Client: My target is a DUF2187 domain-containing protein from Caryophanon, and my binder is an antibody Fv.

Target: MVKAAVGDHITFTRFNLDLAGTVQKLYDNSVLVELTEDSFKLVMHEIPNEMTVVNHRNYKIVEQMDKAV

Starting design: VH: QVQLVESGGGLVQPGRSLRLSCAASGFTYDEYTPLAWVRQAPGKGLEWVGAIMYLLDYTYKAEWAKGRVTISKDTSKNQVVLTMTNMDPVDTATYYCASLTTIPGGYAYFGYWGQGTLVTVSS VL: DIQMTQSPSSLSASVGDRVTITCRASQGIGSAVAWYQQKPGKAPKLLIYGASTLQSGVPSRFSGSGSGTDFTLTISSLQPEDFATYYCQNGQARRIREITFGGGTKVEIK

The two are predicted to dock like this:
């Protein structure tokens, strides 16, 4: 099992919704995630702001292809 | 009932470092509520410095503040600390500690403010 | 990134006048605007959040309106204690790192 690193894009399920965001900080058992704009819009009435904590067991790291300029 | 009190202001020589503390009472830290620093130069407007989500130990900084500003916590005193290096006369300002209230629905605002502490950078 | 352009920068008015202060965001921010009053030597005080929600304890002569990019703070009947500088703030909870303030409007009583 591979833990995410700061800057990784992850997906997870919460409130029966598929959410996505970018990892901002690592903790022993979890990551702090800044939700994407689209994900925040889905849950903005449930949480106070763009940040949420996700346990390492509850997310998937989105693998990105190398970017073309 | 909620009270934020800044300390550590005063005269600072150019090139030296600043360390300010914010003590909160009647205020319970939660995971996602940031405690912020906002400054105001004499006769000027309000300027965002940065904030910390205390329990999560995660900081936000204004772009101009990166490289010079550290916002941290003093867990022994349960306080927030602003450290700023290489002080310059243009940094002369009143520094406010303020709570950044964020509520479901997408709003963020500063609900509670400390009295401010004046920092004067002069030789 | 979002600039808050506040106008006028200052104004003078008589007690009893209706005063309107405007704030324009460089991009749409919905209703995520807060307004503050600051008297000389004091910390700012929250008046309004969510563009139009009056904070508890704020006199009802204060009101806010607008959405998108154009917002107003209105004082329906100016009182002597309303001499202060007023600031708007971009307050989107999804973009906390981008919080910005307007330049302020100084209100002087004739």
């Amino acid at each position: 099992m591979v833990k995410a690193a700061v800057g990784d894009h992850i997906t997870f399920t919460r409130f029966n919704l598929d959410l996505a965001g970018t990892v901002q900080k690592l903790y022993d058992n979890s990551v702090l995630v800044e939700l994407t704009e689209d994900s925040f819009k889905l849950v903005m009435h449930e949480i106070p702001n763009e940040m949420t904590v996700v346990n390492h067991r509850n997310y998937k790291i989105v693998e990105q292809m190398d970017k073309a300029v | 009932q909620v009270q934020l009190v800044e300390s550590g202001g005063g005269l600072v020589q150019p090139g030296r470092s600043l360390r300010l503390s914010c003590a909160a009472s009647g205020f319970t830290y939660d995971e996602y509520t940031p405690l912020a620093w906002v400054r105001q130069a004499p006769g000027k407007g309000l300027e965002w410095v940065g904030a910390i989500m205390y329990l999560l130990d995660y900081t936000y900084k204004a772009e101009w503040a990166k490289g010079r500003v550290t916002i941290s916590k003093d867990t022994s005193k349960n306080q927030v600390v602003l450290t700023m290096t290489n002080m310059d006369p243009v940094d002369t300002a009143t520094y406010y500690c303020a709570s950044l209230t964020t509520i479901p629905g997408g709003y963020a605002y500063f609900g509670y403010w400390g009295q401010g502490t004046l920092v004067t950078v002069s030789s | 990134d979002i600039q808050m352009t506040q106008s006028p920068s200052s104004l003078s008015a008589s007690v009893g006048d209706r005063v309107t202060i405007t704030c324009r965001a460089s991009q749409g921010i919905g209703s995520a605007v807060a307004w503050y009053q600051q008297k000389p030597g004091k910390a700012p005080k929250l008046l309004i959040y969510g563009a139009s929600t009056l904070q508890s304890g704020v006199p009802s002569r204060f009101s806010g309106s607008g959405s998108g990019t154009d917002f107003t703070l209105t004082i329906s009947s100016l009182q002597p204690e309303d001499f202060a500088t007023y600031y708007c703030q971009n307050g989107q909870a999804r973009r906390i790192r981008e919080i910005t303030f307007g330049g302020g409007t100084k209100v002087e009583i004739k």

Where is the site?

Consultant: It spans strands carrying Q24, K25, Y27, L32, E34 and M51 to V53, helical residues E37, F40 and M44 to E46, and the loop from I47 to E50. All structures and binding effects here are computed, not measured. Target residues have no prefix, while H: and L: mark the antibody's heavy and light chains, each numbered sequentially. Every mutant is compared with the baseline, the best design so far.

Client: What does H:Y58L/H:I103L/L:R94V do?

Consultant: H:Y58 hydrogen-bonds to Q24 and rests against Q24, L32 and M51. H:I103 grazes P48, and L:R94 lies against F40 and forms a salt bridge with E37. The mutant ranks far lower, with no reliable pose. Losing the tyrosine's contacts or the charge pair could each be responsible.

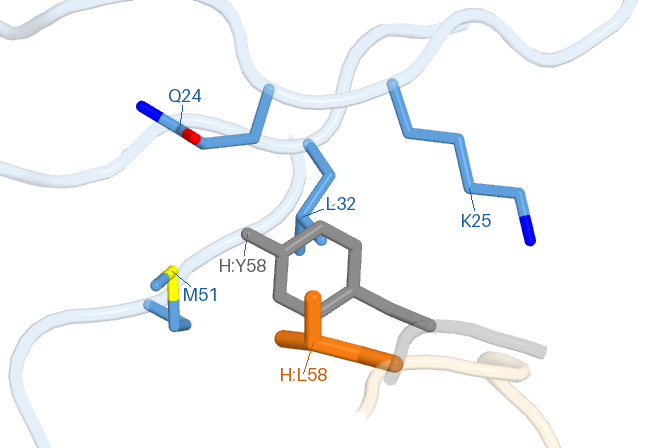
H:Y58L near Q24, L32 and M51, with the old side chain gray, the new one orange and target residues blue. Dashes in these pictures mark polar contacts in a single prediction; the discussion ignores those that don't recur across predictions.

Client: And H:G105L?

Consultant: H:G105 shares a backbone hydrogen bond with M44. Predicted affinity is essentially unchanged. Leucine loses that bond and only brushes M44, so the bond may be dispensable.

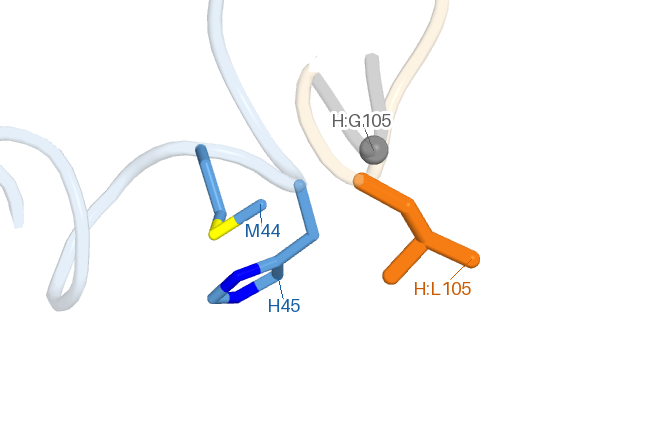
H:G105L beside M44 and H45.

Client: What about H:L35F/H:P104K/L:A93T?

Consultant: H:L35 has no lasting target contact, H:P104 touches H45 and P48, and L:A93 touches N49. This ranks about level, so the baseline stays. Lysine meets H45 and E46, threonine keeps N49, and phenylalanine stays off the target. L:I96 loses N49, so gains and losses may cancel.

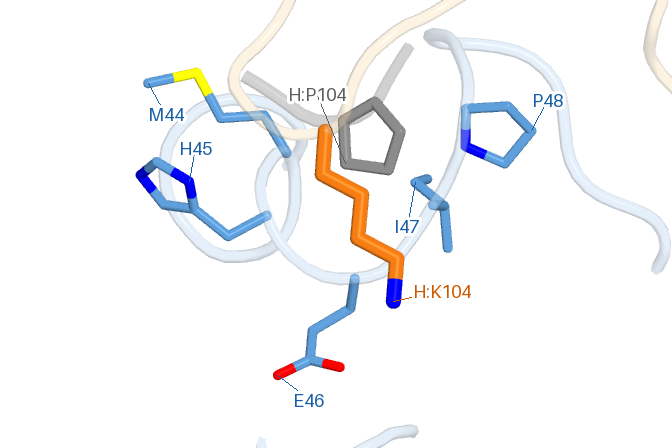
H:P104K near H45, E46 and P48.

Client: How does H:Y60H/L:R95K fare?

Consultant: H:Y60 leans on M51, while L:R95 skims E37 and E50. It is a poorer predicted binder, and its placement is uncertain. The smaller, more polar histidine may cover methionine less well, though neither replacement is isolated.

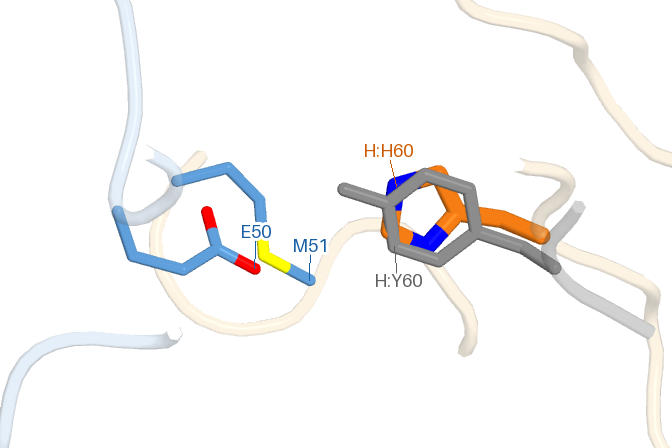
H:Y60H beside E50 and M51.

Client: What happens with H:M53P/L:R97N?

Consultant: H:M53 contacts M51, and L:R97 forms a salt bridge with E34. Predicted affinity decreases sharply, and no dependable pose emerges. Proline may distort CDR-H2, and neutral asparagine cannot keep the charge pair.

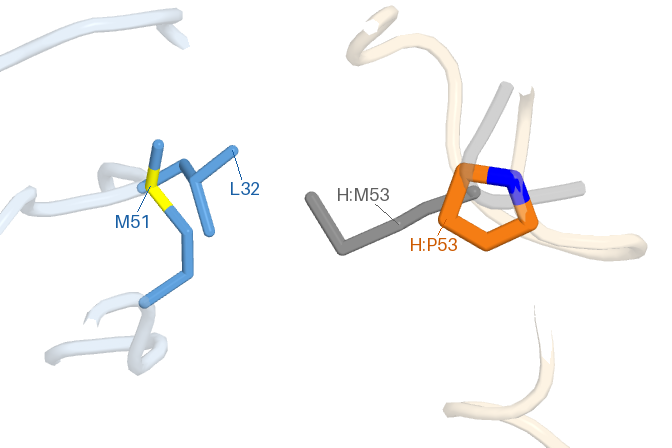
H:M53P overlaid on the baseline pose, near L32 and M51.

Client: And H:Y58E alone?

Consultant: It replaces the tyrosine lying across Q24, L32 and M51. The mutant ranks far lower and cannot be placed reliably. This position matters by itself, probably because hydrophobic L32 and M51 suit an aromatic ring much better than a carboxylate, which is costly to remove from water.

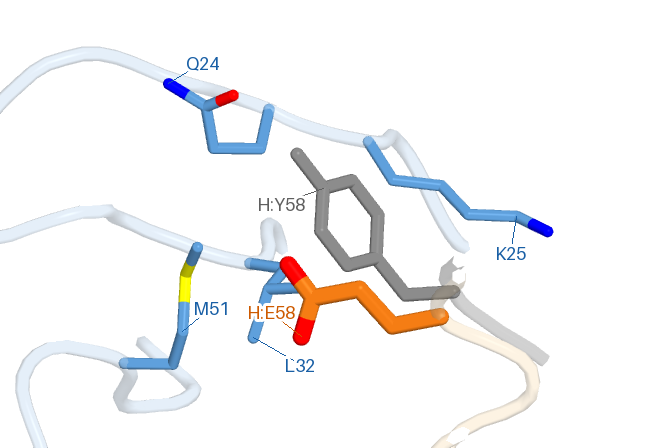
H:Y58E overlaid on the baseline pose, near Q24, L32 and M51.

Client: What of H:L55R/H:T101D/H:G111D?

Consultant: None of the original residues touches the target consistently. Predicted affinity holds about steady. The new ones make no steady contact either, which may be why their charges are tolerated.

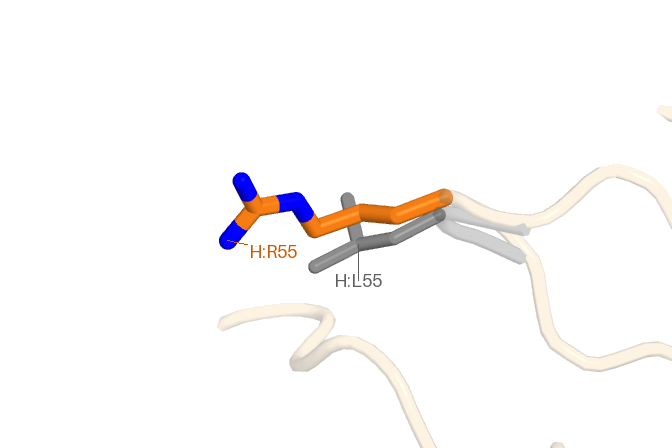
H:L55R, with no target residue close enough to draw.

Client: How about H:P104I/L:I96T/L:R97N?

Consultant: H:P104 sits against H45 and P48, L:I96 touches N49, and L:R97 pairs with E34. This is a much poorer predicted binder, without a trustworthy pose. Both mutants containing L:R97N fall steeply, which implicates the salt bridge, but both carry other replacements.

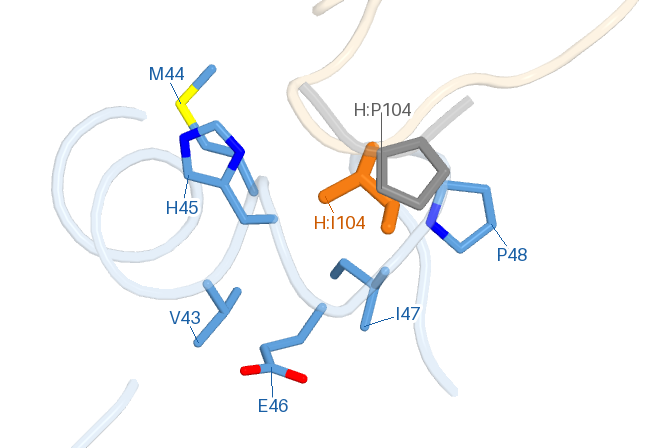
H:P104I overlaid on the baseline pose, near H45 and P48.

Client: And H:L56I/H:Y58D?

Consultant: H:L56 contacts Y27 and V53, with a backbone hydrogen bond to Y27, and H:Y58 covers Q24, L32 and M51. Predicted affinity decreases greatly, leaving the pose unresolved. Another acid at H:58 could explain that, so isoleucine's effect is unknown.

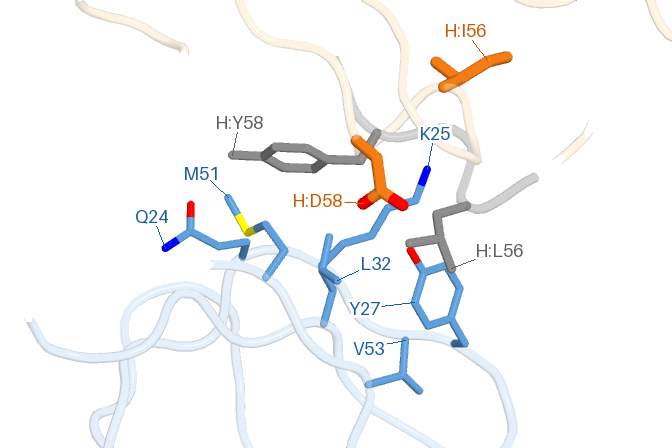
H:L56I/H:Y58D overlaid on the baseline pose, near Q24, Y27, M51 and V53.

Client: What does L:Q92K do?

Consultant: L:Q92 has no stable target contact. The ranking hardly moves, presumably because lysine finds no partner either. The starting design remains the baseline.

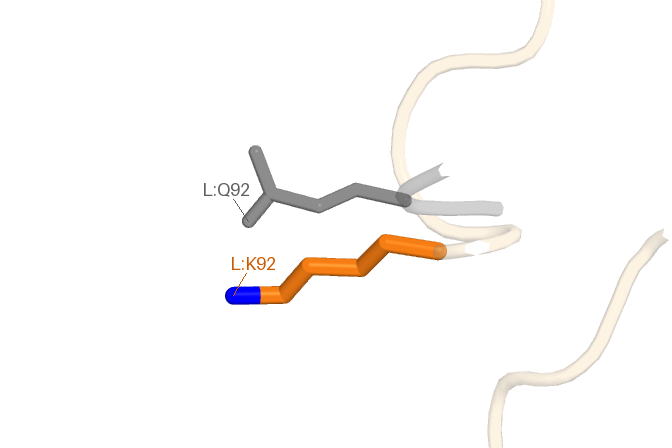
L:Q92K, with no target residue close enough to draw.

Client: What about H:P34L/H:G105L/L:A93T?

Consultant: H:P34 lacks a steady contact, H:G105 bonds to the M44 backbone, and L:A93 touches N49. This is a better predicted binder and becomes the baseline. H:L34 grazes N49, H:L105 keeps the backbone bond and adds H45, and L:T93 retains N49. Nearby, H:Y32 trades its backbone bond to N49 for packing there, and stops resting on M51 and T52. Since H:G105L alone is neutral, the gain probably needs another of the replacements or their combination.

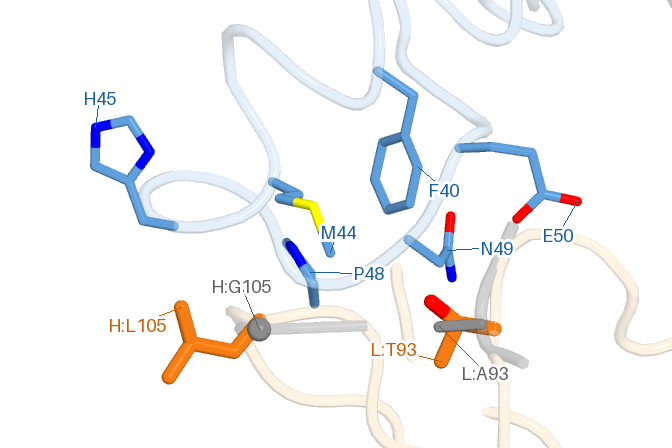
H:G105L/L:A93T near M44, H45, N49 and E50.

Client: How does H:L56F fare?

Consultant: H:L56 lies against Y27 and V53. The mutant ranks lower. Phenylalanine keeps V53 and the backbone bond to Y27, but its packing shifts from Y27 to L32. The larger, rigid ring seems to fit this spot less well.

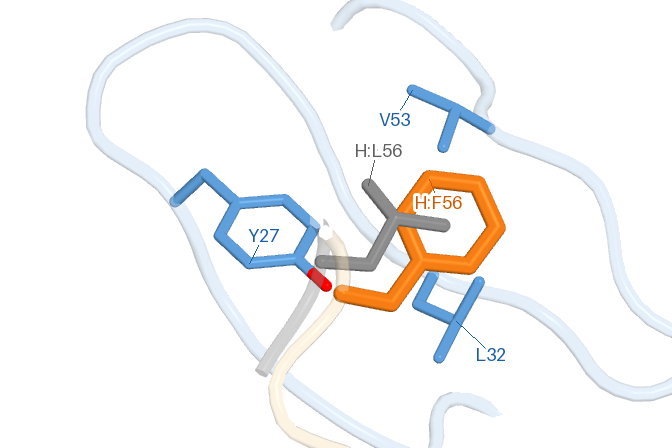
H:L56F among Y27, L32 and V53.

Client: And H:Y60A?

Consultant: The H:Y60 ring rests on M51. Predicted affinity decreases steeply, with no credible pose. Together with the histidine mutant, this suggests that a large aromatic side chain is needed to cover M51 or support the neighboring binder residues.

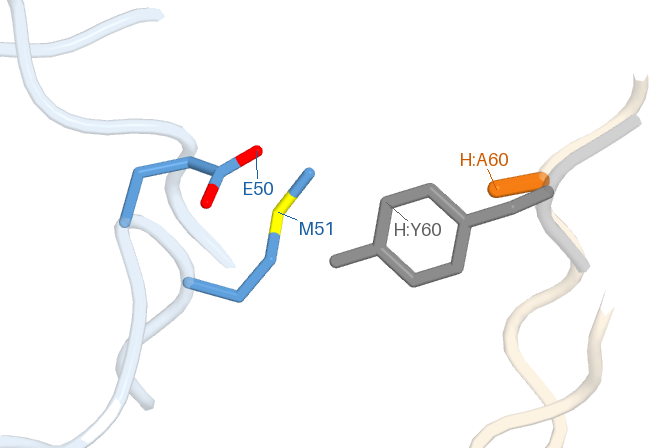
H:Y60A beside E50 and M51.

Client: What happens with H:M53I/H:L105F?

Consultant: H:M53 touches M51, while H:L105 bonds to the M44 backbone and contacts H45. The result is a far poorer predicted binder whose placement is unclear. Branched isoleucine may fit worse than flexible methionine, or phenylalanine may crowd the helix.

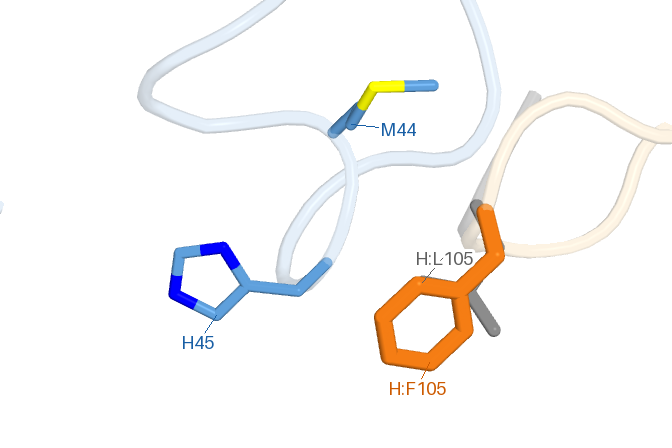
H:L105F beside M44 and H45.

Client: How about H:Y32E/H:Y60P/L:T93I?

Consultant: H:Y32 lies on P48 and N49, H:Y60 on M51, and L:T93 on N49. It ranks much lower, with no settled pose. Losing the H:Y60 ring could suffice, as alanine suggests, so the other replacements cannot be judged.

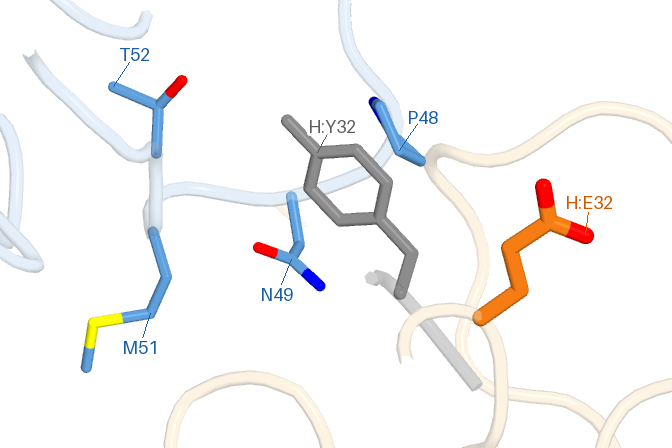
H:Y32E overlaid on the baseline pose, near P48, N49 and M51.

Client: What does H:P104K do alone?

Consultant: In this baseline, H:P104 touches H45, I47 and P48. Predicted affinity increases, and the replacement is kept. Lysine lies along H45 and E46, where its charge may complement the glutamate, although no salt bridge appears. H:L105 gains packing with M44, and both L:T93 and the L:R94 backbone hydrogen-bond to E50, while H:T102 loses P48 and L:R94 loses F40. The earlier mutant containing this lysine is neutral, so its benefit apparently depends on context.

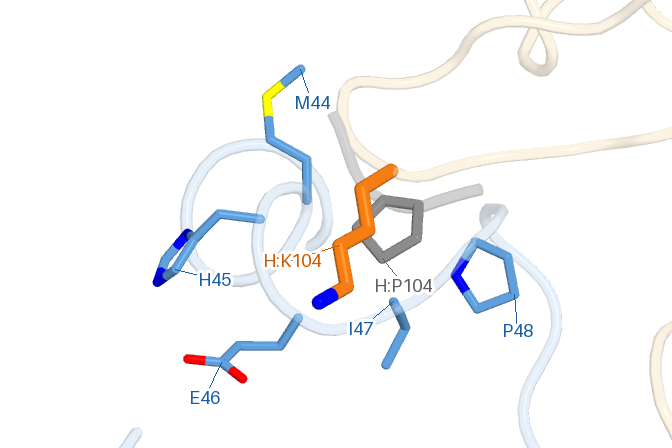
H:P104K near H45, E46, I47 and P48.

Client: And H:E31I?

Consultant: H:E31 has no persistent target contact. The mutant ranks higher and becomes the baseline. Isoleucine only brushes V53, but neighboring H:Y32 gains a hydrogen bond to the M51 backbone. The benefit may come from positioning that tyrosine, or from removing a negative charge near a glutamate-rich site.

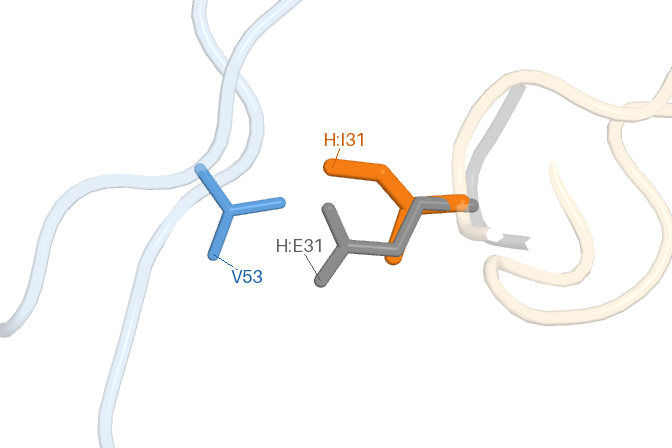
H:E31I beside V53.

Client: What about H:L35F/H:L105P?

Consultant: H:L35 makes no steady contact, while H:L105 touches M44 and H45 and bonds to the M44 backbone. Predicted affinity increases, and both replacements are kept. Proline, lacking an amide hydrogen, loses the bond but still contacts both residues, and H:K104 gains I47. Proline may stiffen CDR-H3 in a useful shape, while H:F35, still off the target, may alter packing within the antibody. Neither can take the credit alone.

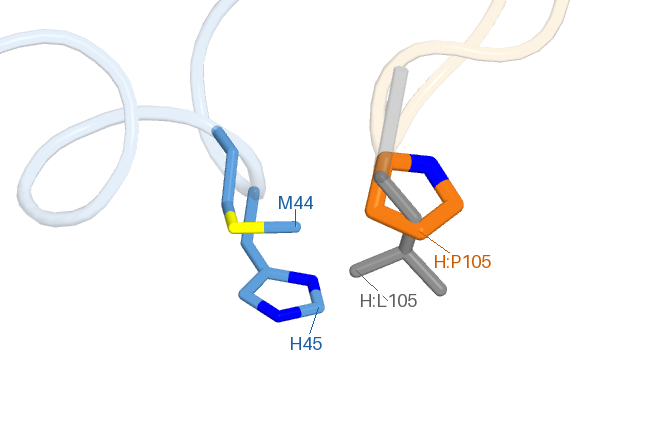
H:L105P beside M44 and H45.

Client: Which design is best overall?

Consultant: The one carrying H:E31I/H:P34L/H:L35F/H:P104K/H:G105P/L:A93T. It is a far better predicted binder than the start, with a confidently modelled interface.

Final design: VH: QVQLVESGGGLVQPGRSLRLSCAASGFTYDIYTLFAWVRQAPGKGLEWVGAIMYLLDYTYKAEWAKGRVTISKDTSKNQVVLTMTNMDPVDTATYYCASLTTIKPGYAYFGYWGQGTLVTVSS VL: DIQMTQSPSSLSASVGDRVTITCRASQGIGSAVAWYQQKPGKAPKLLIYGASTLQSGVPSRFSGSGSGTDFTLTISSLQPEDFATYYCQNGQTRRIREITFGGGTKVEIK

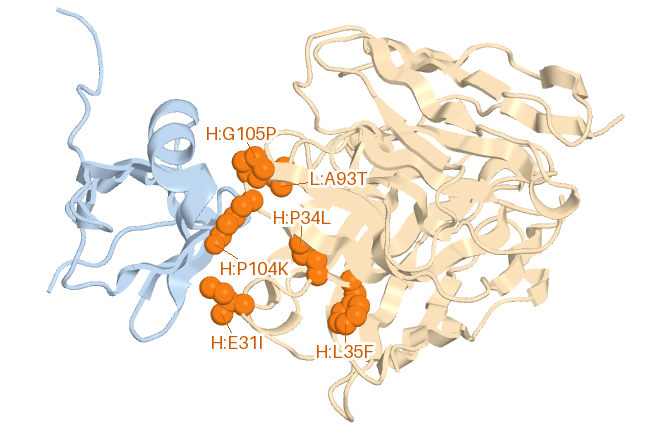
The final complex, with the target pale blue, the binder pale orange and side chains that differ from the start as orange spheres.

Client: So what does this target want from a binder?

Consultant: The predictions favor a hydrophobic and aromatic cover over M51, supplied by H:M53, H:Y58 and H:Y60, with the clearest evidence for the two tyrosines. Beside Y27 and V53, they prefer leucine to phenylalanine at H:56.

Around that core, the best model keeps salt bridges from H:D57 to K25 and from L:R97 to E34. H:Y32, H:T102 and L:T93 hold the loop around N49 with side chains that can both pack and hydrogen-bond. None of these is tested alone.

The predicted gains come at the edges: lysine at H:104 near E46, isoleucine at H:31 and, in combination with other replacements, leucine or proline at H:105 against the helix. Avoid acids at H:58 and loss of the ring at H:60, and be wary of replacing H:M53 or L:R97. Adding charges away from the interface brings no predicted benefit.